# Shaping a minibinder for hexulose-6-phosphate isomerase

The target is hexulose-6-phosphate isomerase from an unclassified Symploca, or possibly one domain of it. The site is a patch of β-strands and adjoining loops that mixes nonpolar and charged side chains.

Target sequence: MSIWQMLEDEDHRTLQAIFEDPARSDIPWSKVKDLLESLGGLVKVHKDDTCVALGGEIAIFSRPRSRKRVRHHNLVNLRLLLRRSNCKDVD

The starting minibinder, 64 residues long: MSEKEELIDAALKRFKALKAAGKLGKEAQKFMIPLLAQEDDASDEQFKELYNIFKRIANEEANQ

Predicted starting complex, target first:
């Protein structure tokens, strides 16, 4: 069973939104956190950093805790994390 | 701040510095996972041990 098949509809929408072209500026961090946890990731907030461990990969997203939407530079790094962790295939 | 939080803070600062310098390797990244995962379960001494392992690996990779 692939990780994609285990995701709720909202998480599928979030994953699709992350990879849209042109890059979106309206993706909420709350939805990204939900997606990452559904994929089996560890999400830890430390001060102004959101730290994610997913599939043996680590990404650190510099965001003030009040910032609700994913900024472009973090979106680029989020895409890299998801690609490196092979989020589409659990194997 | 607790000793575990201090060690996490130090590890994150080193991780970010090495990444910015282009010297962060894959093994150092993998050792961040135990630090992030073990906040509630590990003793302060176990956390320090994990941090020291991360630091050693990061230094070795940065010097390659």
């Amino acid at each position: 069973m692939s990780i994609w098949q285990m995701l709720e509809d909202e998480d599928h929408r979030t994953l699709q939104a992350i990879f849209e072209d042109p890059a979106r500026s309206d993706i909420p961090w709350s939805k990204v956190k939900d997606l990452l946890e559904s994929l089996g990731g560890l999400v830890k907030v430390h001060k102004d950093d959101t730290c994610v461990a997913l599939g043996g990969e680590i990404a650190i997203f510099s965001r003030p805790r009040s910032r609700k939407r994913v900024r472009h530079h973090n979106l680029v790094n989020l895409r890299l994390l998801l690609r490196r962790s092979n989020c589409k295939d659990v194997d | 701040m607790s000793e575990k939080e201090e060690l996490i803070d130090a590890a994150l600062k080193r991780f970010k510095a090495l990444k910015a310098a282009g010297k962060l390797g894959k093994e150092a990244q993998k050792f961040m996972i135990p630090l992030l995962a073990q906040e509630d379960d590990a003793s302060d001494e176990q956390f320090k041990e994990l941090y020291n392992i991360f630091k050693r690996i990061a230094n070795e990779e940065a010097n390659q």

Every structure and outcome here is a computer prediction, and none has been tested in the lab. Each round makes substitutions in the incumbent, the best design so far.

## Around the target's K44 and H46

Problem, round 1: On binder helix 1, I8 rests against target H46, while Q38 on helix 2 has no lasting target contact. What do I8->F and Q38->G do?

Solution: Predicted affinity rises sharply, and both substitutions are kept. F8 touches target K44, H46 and C51. The broad ring plausibly covers more of the strands, though this round cannot separate the two changes.

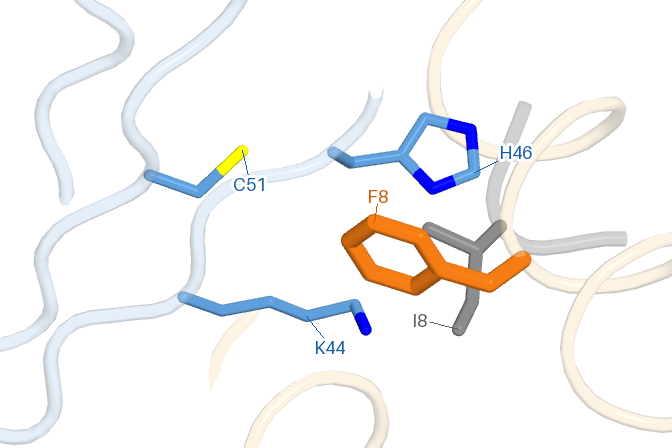
I8->F beside target K44, H46 and C51, with the old side chain gray, the new one orange and target residues blue. Dashes in these pictures mark polar contacts in a single prediction; only those that persist from model to model count as bonds in the text.

Problem, round 2: Binder E39, on helix 2, forms a salt bridge with target K44. How does E39->M fare?

Solution: The variant scores above the incumbent and replaces it. M39 has no steady target partner, while binder M1 now meets target K47. These contacts do not clearly explain the gain.

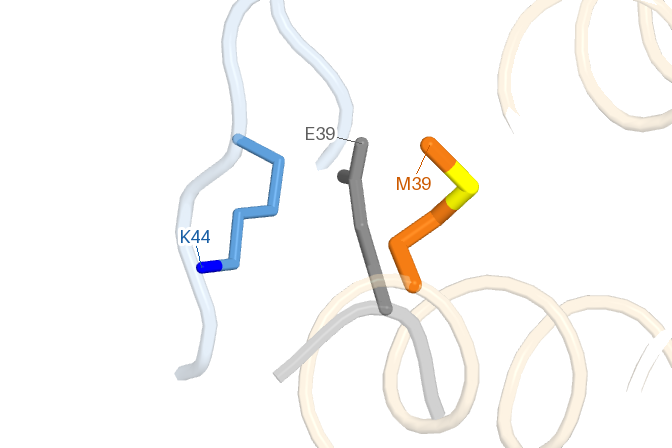
E39->M with target K44.

## Along the two contact helices

Problem, round 3: On binder helix 2, I33 nestles against target A53, G56, E57 and I58. What follows from I33->Y?

Solution: The modelled interface deteriorates badly, so I33 stays. Tyrosine hydrogen-bonds to the backbone of target L54, G55 and G56 but loses E57. The new bonds apparently cannot make up for a poorer fit.

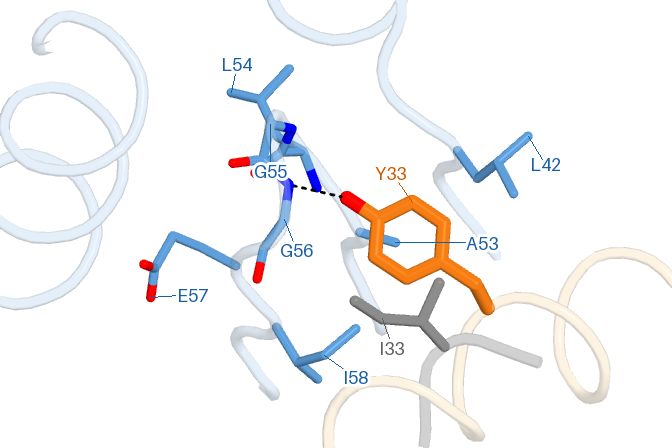
I33->Y among target A53, L54, G55, G56, E57 and I58.

Problem, round 4: On binder helix 1, E5 grazes target H46, and K16 makes a salt bridge with target D49. What happens with E5->K and K16->G?

Solution: The pair scores far below the incumbent and is dropped. No reliable bound arrangement emerges. Glycine removes the salt bridge and may loosen the helix, but the charge reversal could also contribute.

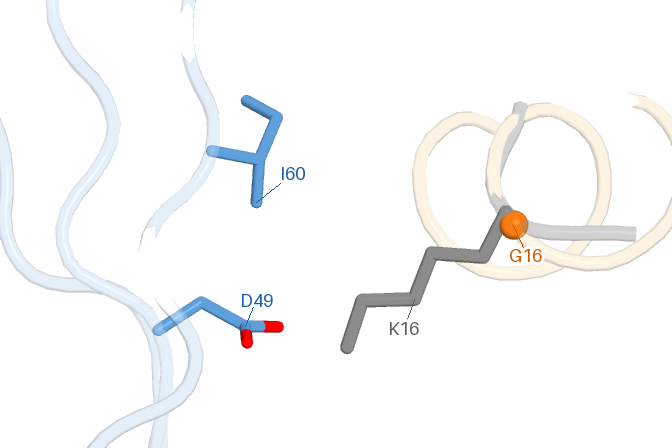
K16->G laid onto the earlier design's pose, near target D49 and I60.

Problem, round 5: Binder P34 sits in helix 2 without a steady target contact. Does P34->M matter?

Solution: It gives a better predicted binder, which becomes the incumbent. M34 also lacks a target partner, but binder L12 picks up target H46. Proline disrupts helical hydrogen bonding, so replacing it may steady the helix.

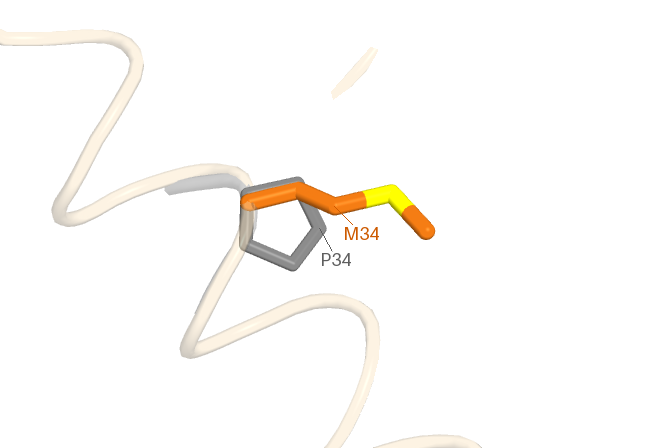
P34->M, with no target residue close enough to draw.

Problem, round 6: L36, on binder helix 2, lies against target L42, K44 and C51. What does L36->E do?

Solution: Predicted affinity falls steeply, and L36 remains. The binder can no longer be placed with confidence. Although glutamate could pair with target K44, burying a charge beside L42 and C51 probably costs too much.

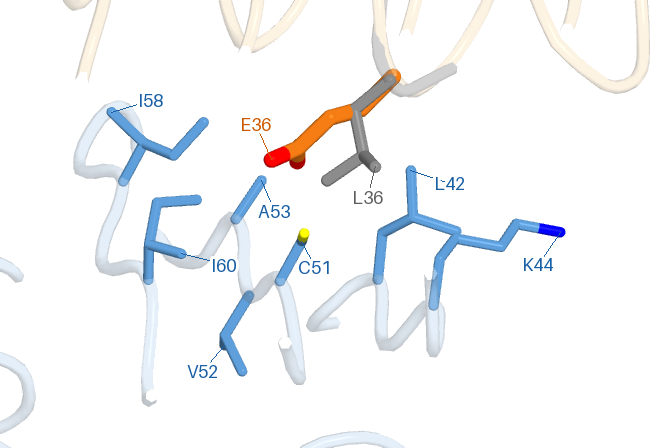
L36->E laid onto the earlier design's pose, near target L42, K44 and C51.

Problem, round 7: On binder helix 1, E5 brushes target H46, while L12 contacts target H46, D49, C51 and I60. How do E5->K and L12->A fare?

Solution: The result is a much poorer predicted binder, and neither is kept. Its placement is uncertain. Alanine may leave a hollow in the interface, though E5->K, never tried alone, could share the blame.

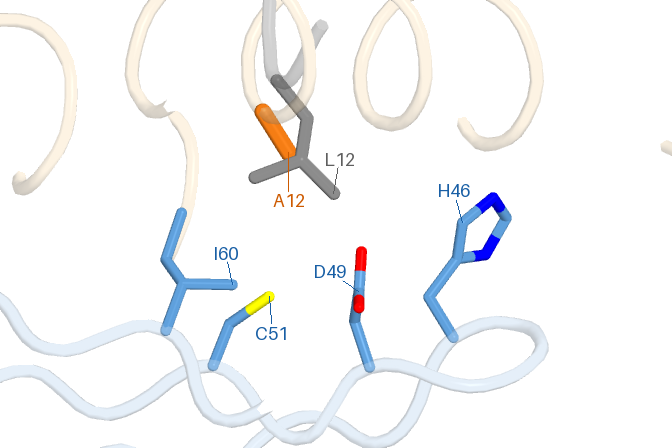
L12->A facing target H46, D49, C51 and I60.

Problem, round 8: Binder L12 has those same four partners. What about L12->M alone?

Solution: It scores below the incumbent, so leucine stays. Methionine retains target D49, C51 and I60 but loses H46. A flexible, unbranched chain seems to fill this space less well.

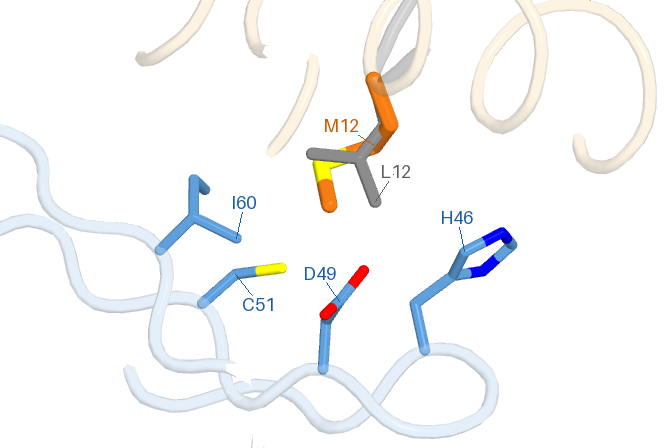
L12->M facing target H46, D49, C51 and I60.

Problem, round 9: Binder I33 touches target A53, G56, E57 and I58. What comes of trying its isomer, I33->L?

Solution: Predicted affinity falls, and the incumbent stands. L33 holds only target A53 and G56. Binder Q29 loses target I58, and binder L36 trades target L42 for V52 and A53. Since size is unchanged, where the chain branches probably matters.

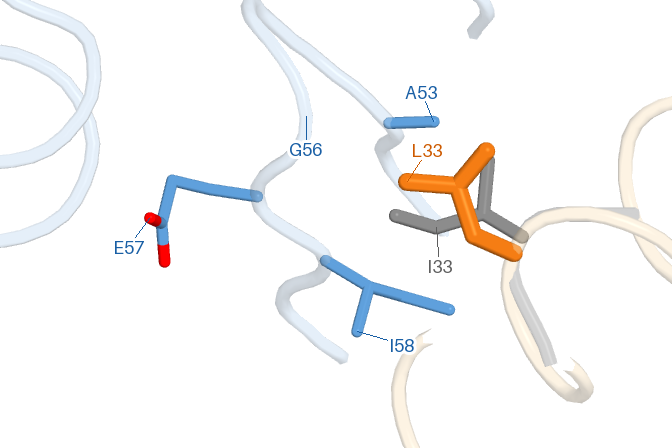
I33->L beside target A53, G56, E57 and I58.

## Facing the target's H46 and K47

Problem, round 10: Binder F8 now leans on target H46 and C51. What does the reversal F8->I show?

Solution: The modelled interface deteriorates, so F8 is retained. Isoleucine reaches only H46, and binder L12, I33 and L36 each lose a partner, although M39 gains target K44. This isolates a benefit of phenylalanine, likely its longer reach across the strands.

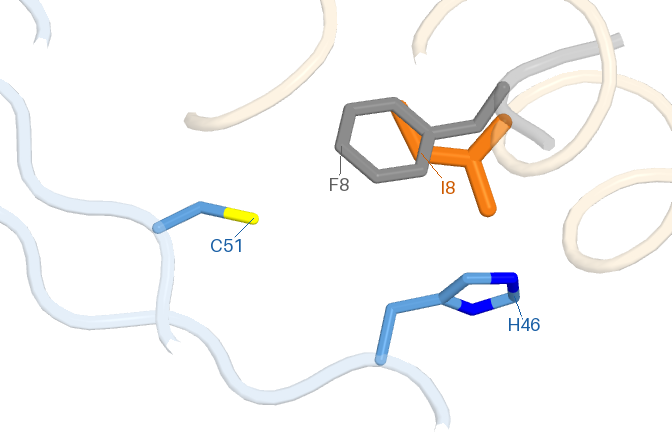
F8->I with target H46 and C51.

Problem, round 11: On binder helix 1, D9 hydrogen-bonds to target H46 and forms a salt bridge with target K47. What is the effect of D9->L?

Solution: Predicted affinity falls a long way, and D9 stays. Leucine only skims both residues, and binder L12 loses target H46. A hydrocarbon side chain can make neither polar bond, which probably explains the loss.

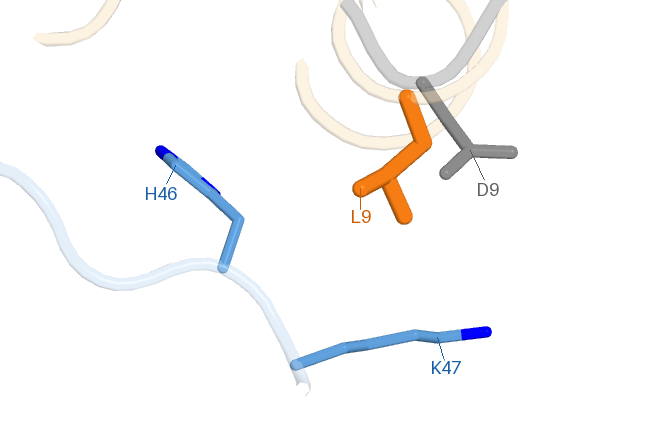
D9->L with target H46 and K47.

## Helix 3 and the strand face

Problem, round 12: Binder K48, on helix 3, has no persistent target contact. Does K48->A change anything?

Solution: The variant scores about level with the incumbent and is not adopted. A48 makes no steady contact either, suggesting that this position contributes little.

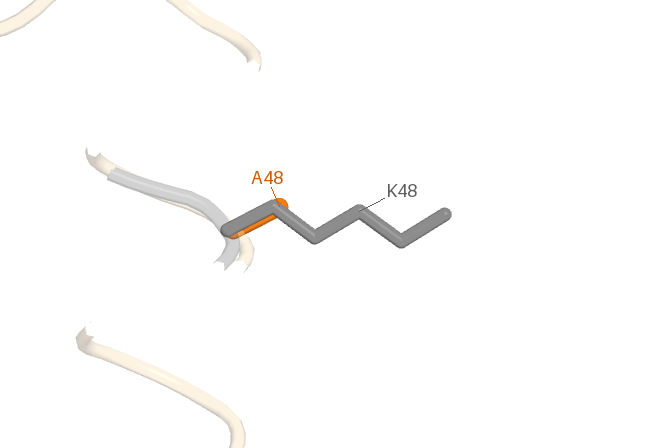
K48->A, with no target residue close enough to draw.

Problem, round 13: Back on helix 2, binder I33 covers target A53, G56, E57 and I58. How does I33->D fare?

Solution: It makes a far poorer predicted binder and is discarded. Aspartate keeps only target I58, and the contacts of binder Q29 and L36 shift too. A short, charged group is probably ill suited to a largely nonpolar spot beside the acidic target E57.

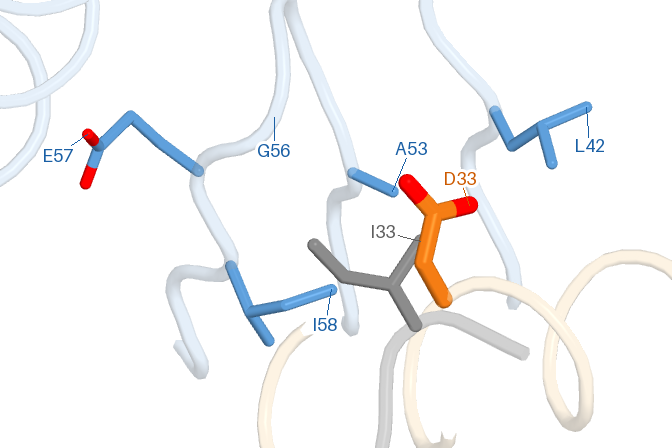
I33->D near target A53, G56, E57 and I58.

Problem, round 14: Binder D9 bonds with target H46 and K47, and binder M32, on helix 2, rests on target I58. What do D9->N and M32->V produce?

Solution: They score far below the incumbent, which stands. The prediction finds no dependable binding position. Asparagine gives up the charge, while valine is shorter and less comfortable in helices than methionine, so either could be responsible.

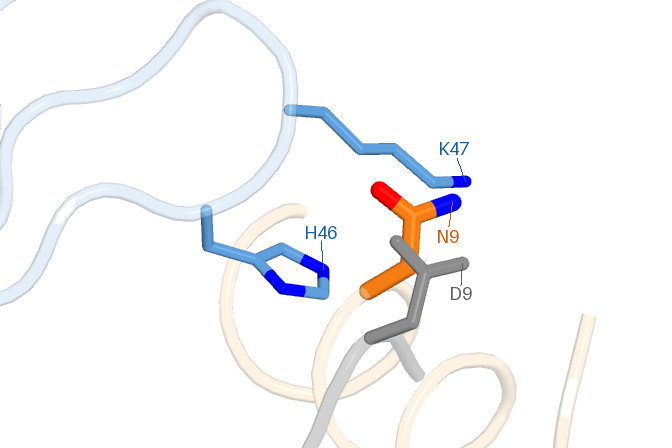
D9->N with target H46 and K47.

Problem, round 15: Binder F8 contacts target H46 and C51, while A37, on helix 2, just reaches target L42. What happens with F8->N and A37->F?

Solution: The modelled interface deteriorates greatly, and both are dropped. F37 spreads over target L42, V43, K44, C51, V52 and A53, but N8 hardly meets H46, and binder L12 and I33 each lose a partner. Losing F8 may outweigh the added packing, or the new ring may itself displace the helices.

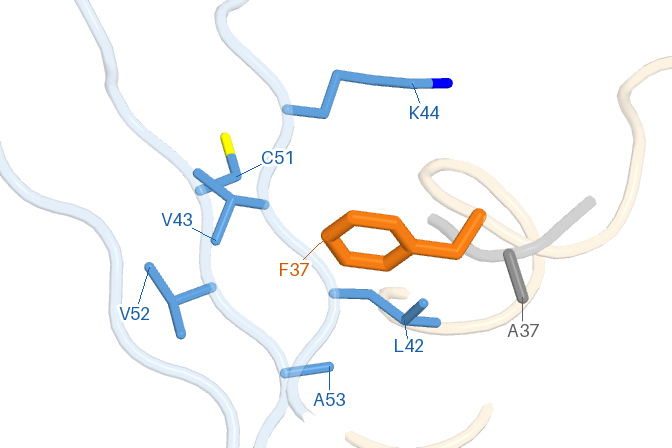
A37->F against target L42, V43, K44, C51, V52 and A53.

Problem, round 16: Binder I33 sits on target A53, G56, E57 and I58, and binder A37 lightly touches target L42. What about I33->W with A37->R?

Solution: Predicted affinity falls heavily, so neither is kept. W33 gains target L54 but loses E57, R37 lies against target L42, and binder Q29 loses target I58. A bulky ring may fit poorly, as with tyrosine, but arginine's share is unknown.

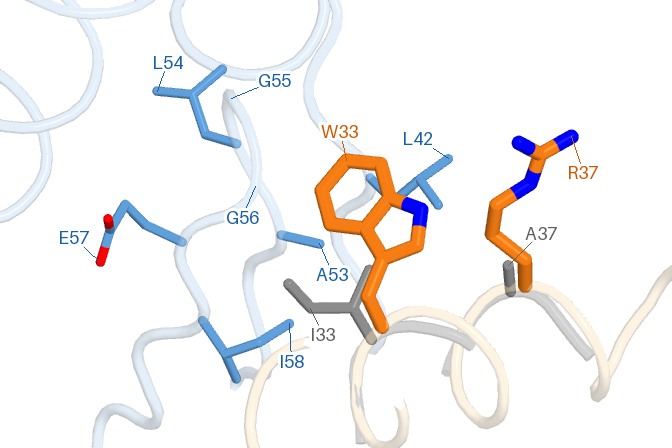
I33->W and A37->R near target L42, A53, L54, G56, E57 and I58.

## The whole interface

The best design is the incumbent from round 5, carrying I8->F, P34->M, Q38->G and E39->M. It scores far above the start, and its interface is predicted with confidence.

Final sequence: MSEKEELFDAALKRFKALKAAGKLGKEAQKFMIMLLAGMDDASDEQFKELYNIFKRIANEEANQ

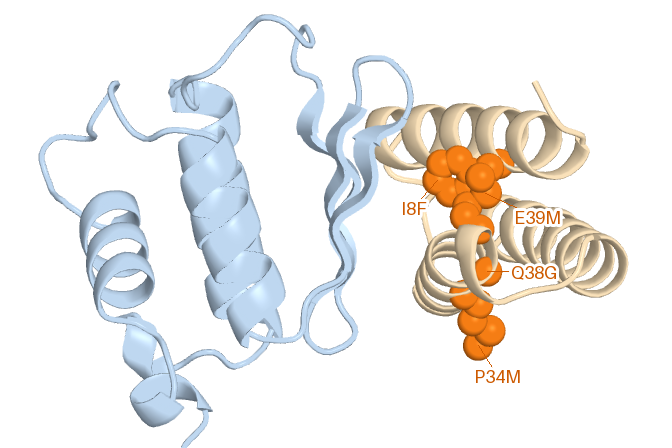
The final complex, with the target pale blue, the binder pale orange and side chains that differ from the start as orange spheres.

On binder helix 1, the predictions favor phenylalanine at 8 and leucine at 12 over target H46 and C51, with aspartate at 9 pairing with target H46 and K47. On helix 2, they favor isoleucine at 33 by target A53 and I58, and leucine at 36 against target L42, K44 and C51. Methionine is preferred to proline at 34 and to glutamate at 39, despite making no steady target contact.

Binder F15, Q29 and M32 also cover target I58, while binder K16 and D40 form salt bridges with target D49 and K44, respectively, though none of these is tested alone.

The predictions argue against acidic residues at binder positions 33 and 36, large rings at 33, smaller side chains at 8 and loss of the aspartate at 9. Even conservative swaps at 12 and 33 carry a cost, so this site appears to want particular shapes as well as nonpolar character.